# Reading a nanobody interface on a HicA family toxin

The surface covered by this nanobody lay across several strands, a loop and a helical segment of a bacterial HicA family toxin, from a type II toxin-antitoxin system. Valine and isoleucine side chains sat on the strands, among arginines, glutamates and other polar residues.

Target sequence: MLSRWNSSMLKNISSRDVASILAELGISLKRRGKEDIYAGEYGGESRVVVVPRNKKSIPKGTLSSIWRQAGINAKIADEIWRRIK

Starting nanobody (VHH): EVQLVESGGGLVQPGGSLRLSCAASGRTFSTNTMAWYRQAPGKGRELVAGIDTGGSTDYADSVKGRFTISRDNAKNTLYLQMNSLRPEDTAVYYCAALYLGITLSEVSLTELVRYWGQGTLVTVSS

Predicted starting complex, target first:
């Protein structure tokens, strides 16, 4: 019997990787600044998402906040990420 | 049409009190973090107080102990009780509703405001 591996793809997620995931939701870059602001319509709601710039690996707590702002969770984010990379 | 309409501003002497109200219409805001901001002449808008969906609150240091933010979800209304008013509290006060998913930790970023009220003037002067 083969074991299924827990291979979450959300380890070592960069600012660029987050941008790719948000783009799949229709949430795109609106303003660069000290932190970048993304915006779009998702789930019948206007969303605004704050993303740290130039991070090679975003801390898990910050990723959780990003997903919540986008109107998703880590499970949905992982599903998207597996499909696009 | 979504609207936030502030009321209760006016002229008051130092040490006085005012209660601001913000009547929301066009949708309910029980699931939004809400906040009051103010803008003094020649300055940018600054956070005064925020309240999240669970009723937790946060305040700018300059108003802690003097101002109280509250909400009544049944009336779709936000309040700001302002006590011990000082001349430096003189400003236009704005009611705001944040985008869904925004919490108290982010309310200092005015870019995260979805809806602004028109503002109500508070003048604290002898």
């Amino acid at each position: 019997m083969l074991s299924r591996w827990n291979s979450s793809m959300l380890k070592n997620i960069s600012s660029r990787d987050v941008a790719s995931i948000l783009a799949e939701l229709g949430i795109s870059l609106k303003r660069r600044g000290k932190e970048d602001i993304y915006a779009g319509e998702y789930g019948g709601e206007s969303r605004v998402v704050v993303v740290p710039r130039n991070k090679k690996s975003i801390p898990k707590g910050t990723l959780s906040s990003i997903w919540r702002q986008a109107g998703i969770n880590a499970k949905i984010a992982d599903e998207i990420w597996r499909r696009i990379k | 049409e979504v609207q936030l309409v502030e009321s209760g501003g006016g002229l008051v002497q130092p040490g006085g009190s005012l209660r601001l109200s913000c009547a929301a219409s066009g949708r309910t805001f029980s699931t939004n973090t809400m906040a009051w901001y103010r803008q003094a002449p020649g300055k940018g808008r600054e956070l005064v107080a925020g309240i999240d969906t669970g009723g937790s609150t946060d305040y700018a240091d300059s108003v802690k102990g003097r101002f109280t933010i509250s909400r009544d979800n049944a009336k779709n209304t936000l309040y700001l009780q302002m006590n011990s008013l000082r001349p430096e509290d003189t400003a236009v006060y704005y009611c705001a509703a944040l985008y869904l998913g925004i919490t108290l930790s982010e309310v200092s970023l005015t870019e995260l405001v979805r809806y602004w009220g028109q503002g109500t003037l508070v003048t604290v002067s002898s």

Nothing was measured in a lab: every structure and outcome was a model's prediction. Each mutant was made from, and compared with, the best design so far, called the baseline. Mutations always refer to the binder, and numbering is sequential along each chain, not by an antibody scheme.

## CDR3 beside the target's loop and helix

E106→H, in CDR3, was predicted to bind far more tightly and became the baseline. The starting design had no reliable placement on the toxin, whereas H106 hydrogen-bonded to target E35 and rested against target V50. The original glutamate had probably been repelled by E35, while histidine could offer it a hydrogen bond donor.

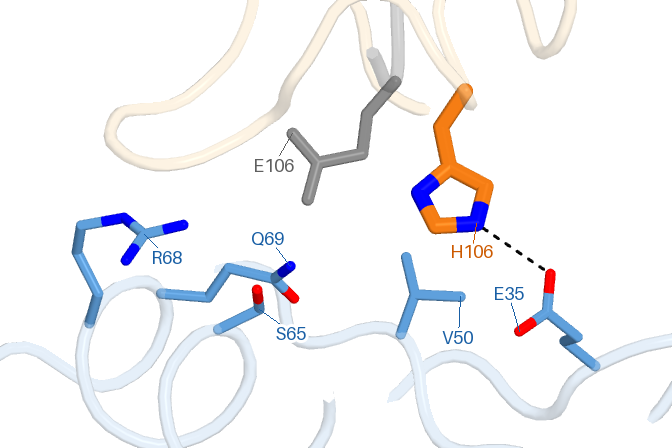
E106→H near target E35, V50 and Q69, with the old side chain in gray, the new one in orange and target residues in blue. These views use one predicted model apiece and draw its polar contacts as dashes; the text counts only contacts that most of the models share.

G101→D, also in CDR3, brought a large predicted loss. Glycine had only grazed target R68 and Q69, and with aspartate the model could not place the binder with confidence. A nearby arginine might seem to invite an acid, but there may have been no room for a side chain.

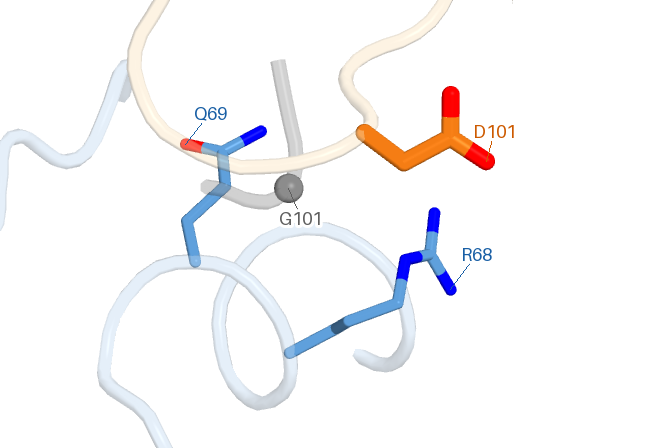
G101→D laid onto the earlier design's pose, beside target R68 and Q69.

R27→K in CDR1, together with G101→H, made binding far less likely, by the model. Binder R27 had formed a salt bridge with target E45, but the mutant had no dependable pose. Lysine kept the positive charge, so the bulk at 101 was the likelier cause, although the pair did not separate the two.

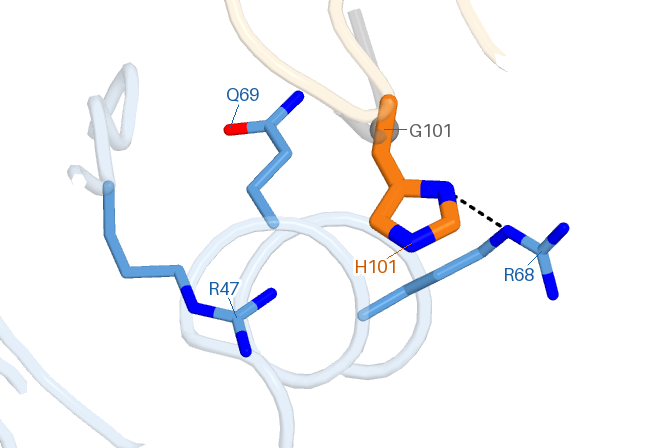
G101→H with target R47, R68 and Q69.

## Across the strands and the helix

The CDR3 mutant L112→K was expected to be a much weaker binder. Leucine had nestled against target I37, V48 and V50, and lysine left the binding mode uncertain. Burying a charge among those nonpolar side chains would plausibly be costly.

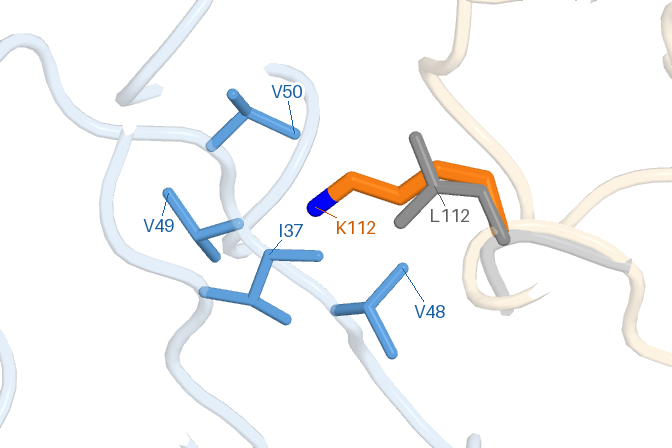
L112→K overlaid on the earlier pose, with target I37, V48 and V50.

R27→Q with T103→D, in CDR3, gave a predicted gain, and both were carried forward. Q27 gave up the salt bridge to target E45 and found no lasting partner. Position 103, however, went from brushing target R68 to forming a salt bridge with it, and the backbone of binder G101 gained a hydrogen bond to the same arginine. The new bonds may have outweighed the lost one, but neither mutation was tested alone.

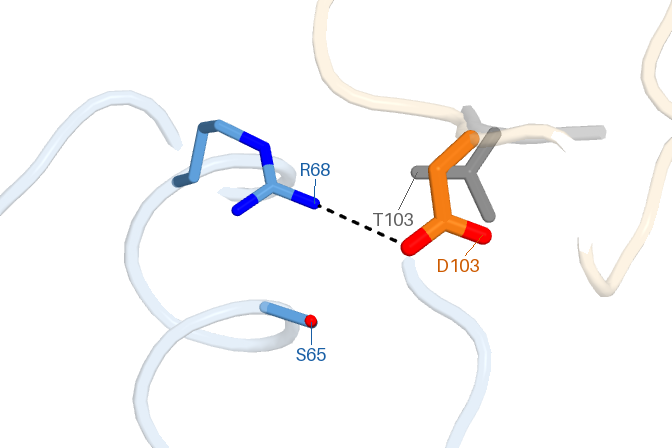
T103→D with target S65 and R68.

The neighbouring CDR3 mutations G101→N and I102→N were predicted to weaken binding greatly. Before, G101 had made its backbone bond to target R68, and I102 had packed against target V48 and Q69. Afterwards the binder shifted, with N101 lying against R68 and bonding to its backbone, and N102 bonding to the backbone of V48. These new hydrogen bonds apparently did not repay the loss of the original fit.

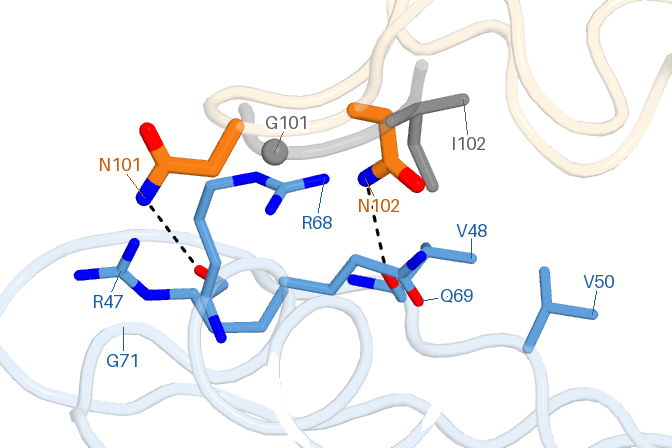
G101→N and I102→N among target V48, V50, R68 and Q69.

H106→V was predicted to bind far more weakly. Valine kept neither the hydrogen bond to target E35 nor the packing against target V50, and the bond from binder G101 to target R68 also disappeared. This suggested that histidine had done more than remove an unfavourable charge: its reach and polar ring probably mattered too.

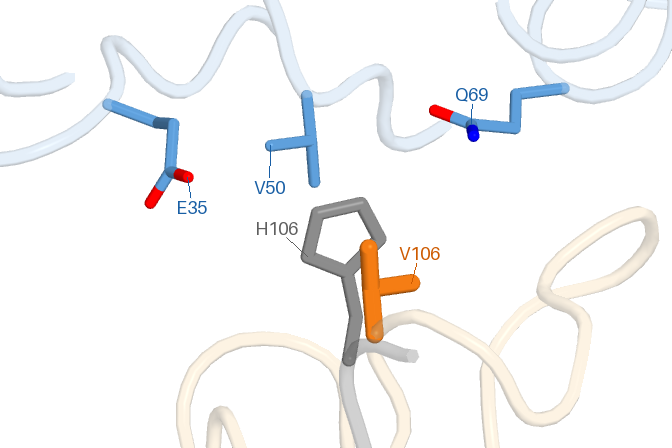
H106→V with target E35, V50 and Q69.

Combining D103→R with R114→W, both in CDR3, produced a large predicted loss. D103 had paired with target R68, while R114 had only skimmed target S46, and the mutant could not be placed reliably. Setting one arginine against another likely caused repulsion, though the tryptophan may have contributed.

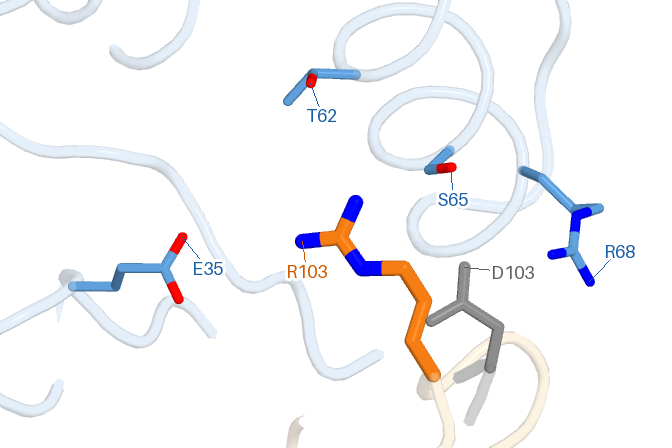
D103→R with target E35, S65 and R68.

R114→S alone was much less likely to bind, by the model. Serine lost only the faint contact with target S46, so the contacts did not explain the size of the effect. The result was a further reason not to blame the previous loss on position 103 alone.

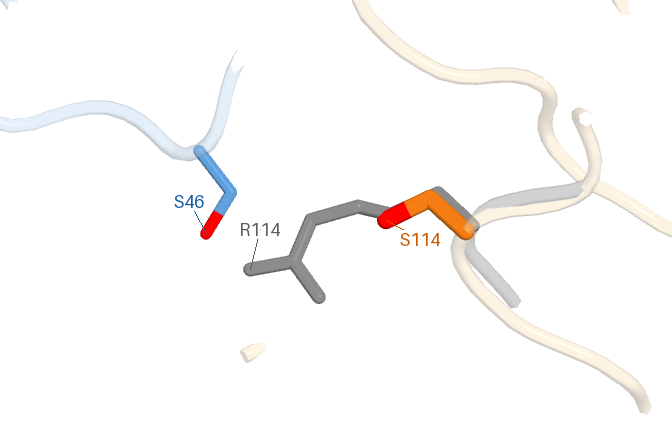
R114→S beside target S46.

## CDR3 positions 100 to 102

With G101→A, the nanobody was expected to be a far weaker binder. Alanine pressed against target R68 and Q69 in place of glycine's backbone hydrogen bond, and the binder moved. Since a single methyl group was enough, this position probably needed either the small size of glycine or the backbone angles it allows.

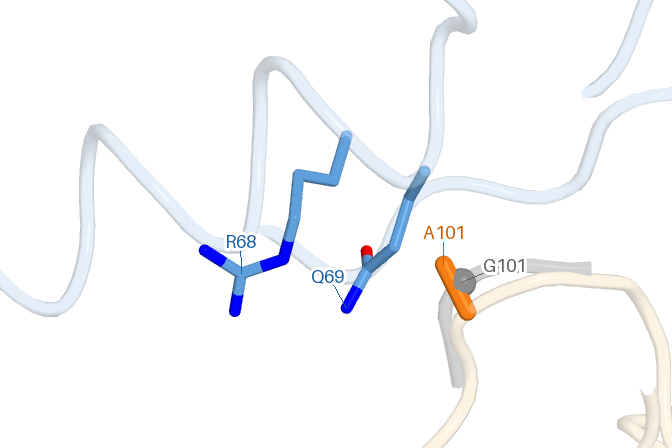
G101→A with target R68 and Q69.

L100→H plus G101→L sharply lowered predicted binding. L100 had leaned on target E45 and G101 had bonded to target R68, but no trustworthy arrangement emerged for the mutant. Crowding at 101 would fit the alanine result, while the effect of H100 remained unknown.

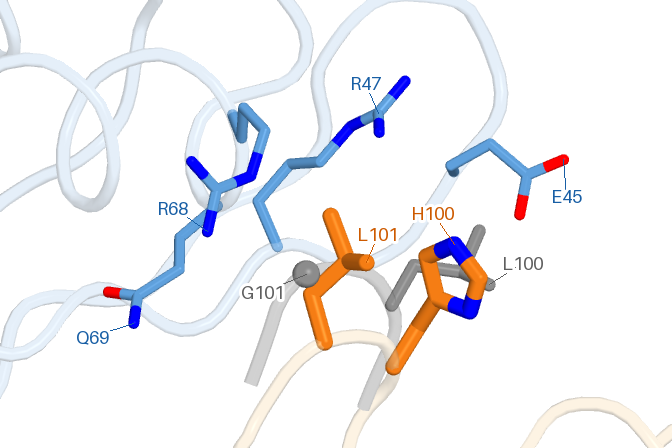
L100→H and G101→L with target E45, R47, R68 and Q69.

For G101→W, the model predicted much weaker binding. The backbone contact with target R68 gave way to an uncertain pose. The largest side chain presumably could not fit where even alanine had displaced the binder.

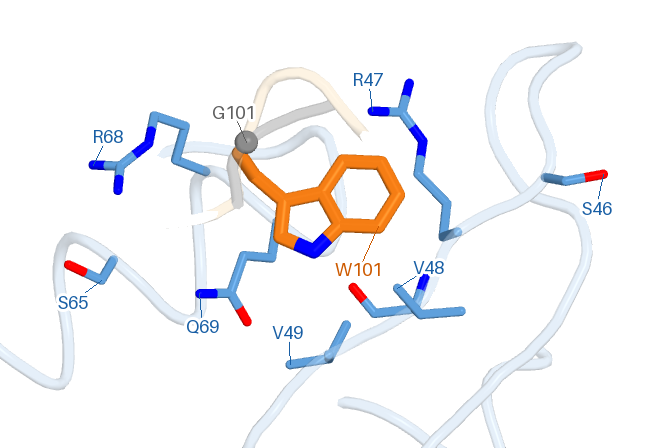
G101→W superimposed on the earlier pose, with target residues including R47, V48, R68 and Q69.

I102→T was predicted to bind more weakly. Isoleucine had packed against target V48 and Q69, whereas threonine scarcely reached Q69. Binder D103 gained a hydrogen bond to target S65, but binder G101 and H106 lost theirs to target R68 and E35. The smaller, more polar side chain seemed to loosen the surrounding loop along with its own contacts.

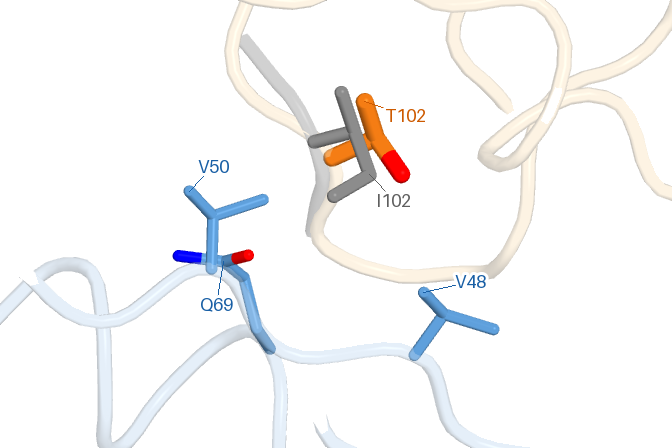
I102→T with target V48, V50 and Q69.

## Around the rim of the site

E111→G, further along CDR3, caused a large predicted loss. Glutamate had formed a salt bridge with target R31 and lain against target I37, and without it the model found no convincing pose. Glycine could supply neither contact and may also have made the loop too flexible.

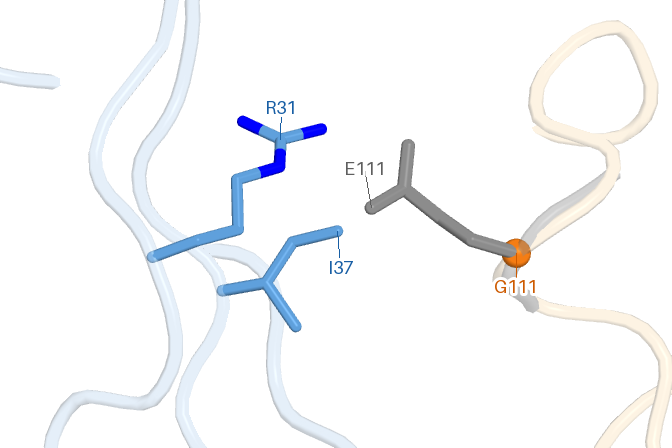
E111→G laid onto the earlier pose, with target R31 and I37.

The mutant carrying L100→N and D103→Y was far less likely to bind, by the model. The baseline's packing against target E45 and salt bridge to target R68 gave way to an unreliable placement. Tyrosine lacked the negative charge and asparagine offered less nonpolar surface, so either could have been responsible.

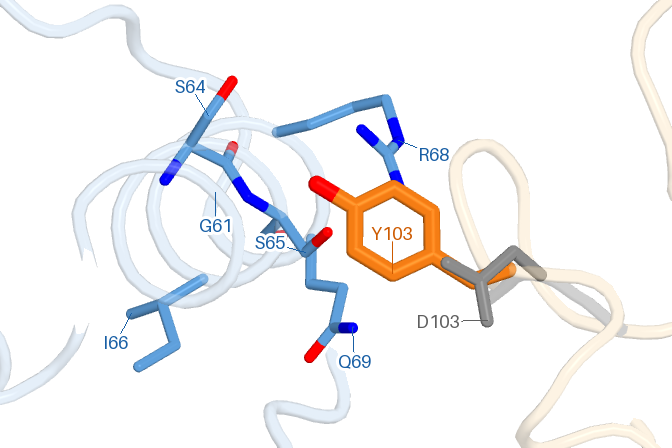
D103→Y overlaid on the earlier pose, near target S64, S65 and R68.

Y99→R, in CDR3, paired with D103→T was expected to yield a much weaker binder. Y99 had covered target S46 and V48, and D103 had held target R68; the mutant's position was unresolved. Putting a charge beside V48 and removing the acid beside R68 were both plausible causes.

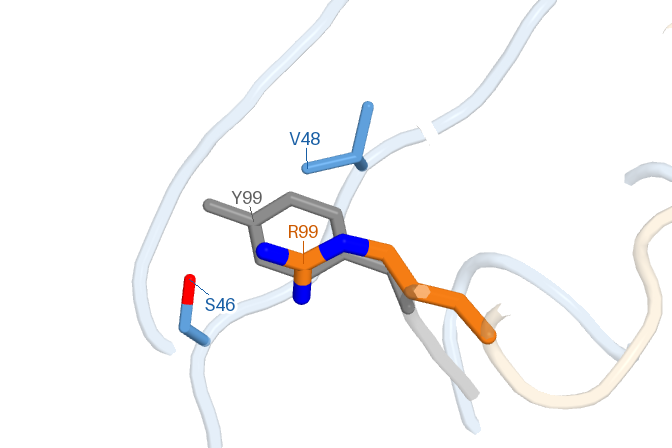
Y99→R with target S46 and V48.

L109→D, in CDR3, was predicted to bind more tightly and became the baseline. Leucine had made no consistent contact with the toxin, whereas aspartate formed a salt bridge with target R31, which also paired with binder E111. The gain likely came from adding a complementary charge without giving up an existing contact.

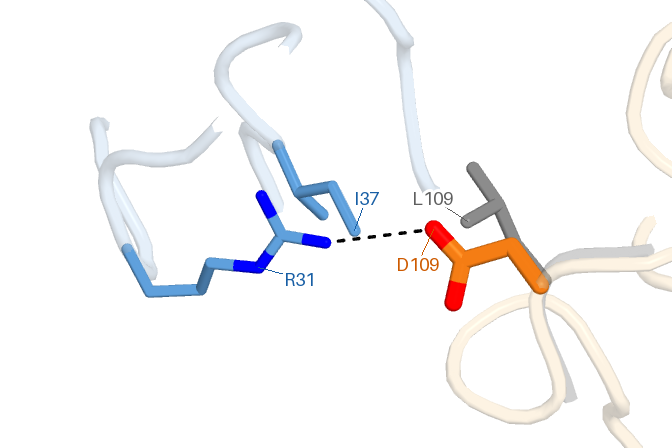
L109→D with target R31 and I37.

I102→L together with L112→K led to a large predicted loss. Between them, the original residues had packed against target I37, V48, V50 and Q69, and the mutant had no credible pose. L112→K had been very damaging alone in an earlier baseline, so this said little about leucine at 102.

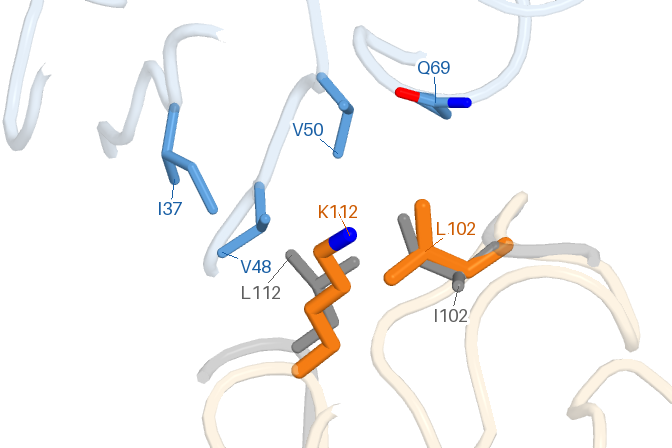
I102→L and L112→K with target I37, V48, V50 and Q69.

## The whole interface

The best design carried R27→Q, T103→D, E106→H and L109→D. It was expected to be a far stronger binder than the start, with a confidently modelled interface formed by CDR3.

Final nanobody: EVQLVESGGGLVQPGGSLRLSCAASGQTFSTNTMAWYRQAPGKGRELVAGIDTGGSTDYADSVKGRFTISRDNAKNTLYLQMNSLRPEDTAVYYCAALYLGIDLSHVSDTELVRYWGQGTLVTVSS

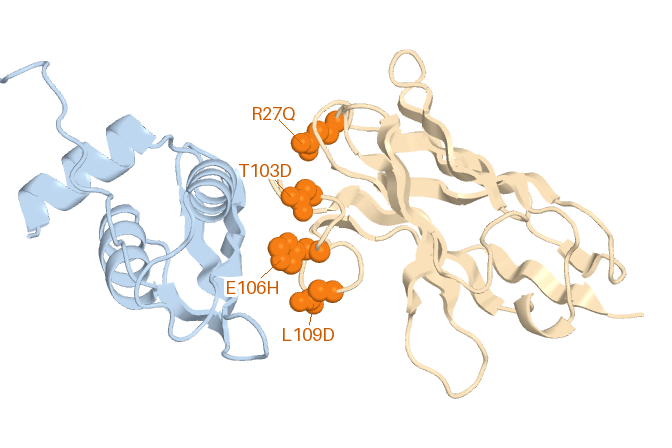
The final complex, with the target in pale blue, the binder in pale orange and side chains that differ from the start as orange spheres.

The predictions favored a nonpolar centre with matched polar groups around it. Binder Y99, I102 and L112 together covered the target's I37, V48 and V50 patch, with binder L100 resting against target E45. Around them, the model preferred acids at binder 109 and 111 facing target R31, histidine at 106 facing target E35, and glycine at 101 bonding through its backbone to target R68. An acid at binder 103 also appeared to suit R68, although that position was only ever changed alongside another.

The predictions argued against any of the side chains tried at binder 101, a charge at 112, a small polar residue at 102, glutamate or valine at 106, and removal of the acid at 111. They also favored keeping binder R114, despite how little it touched the target.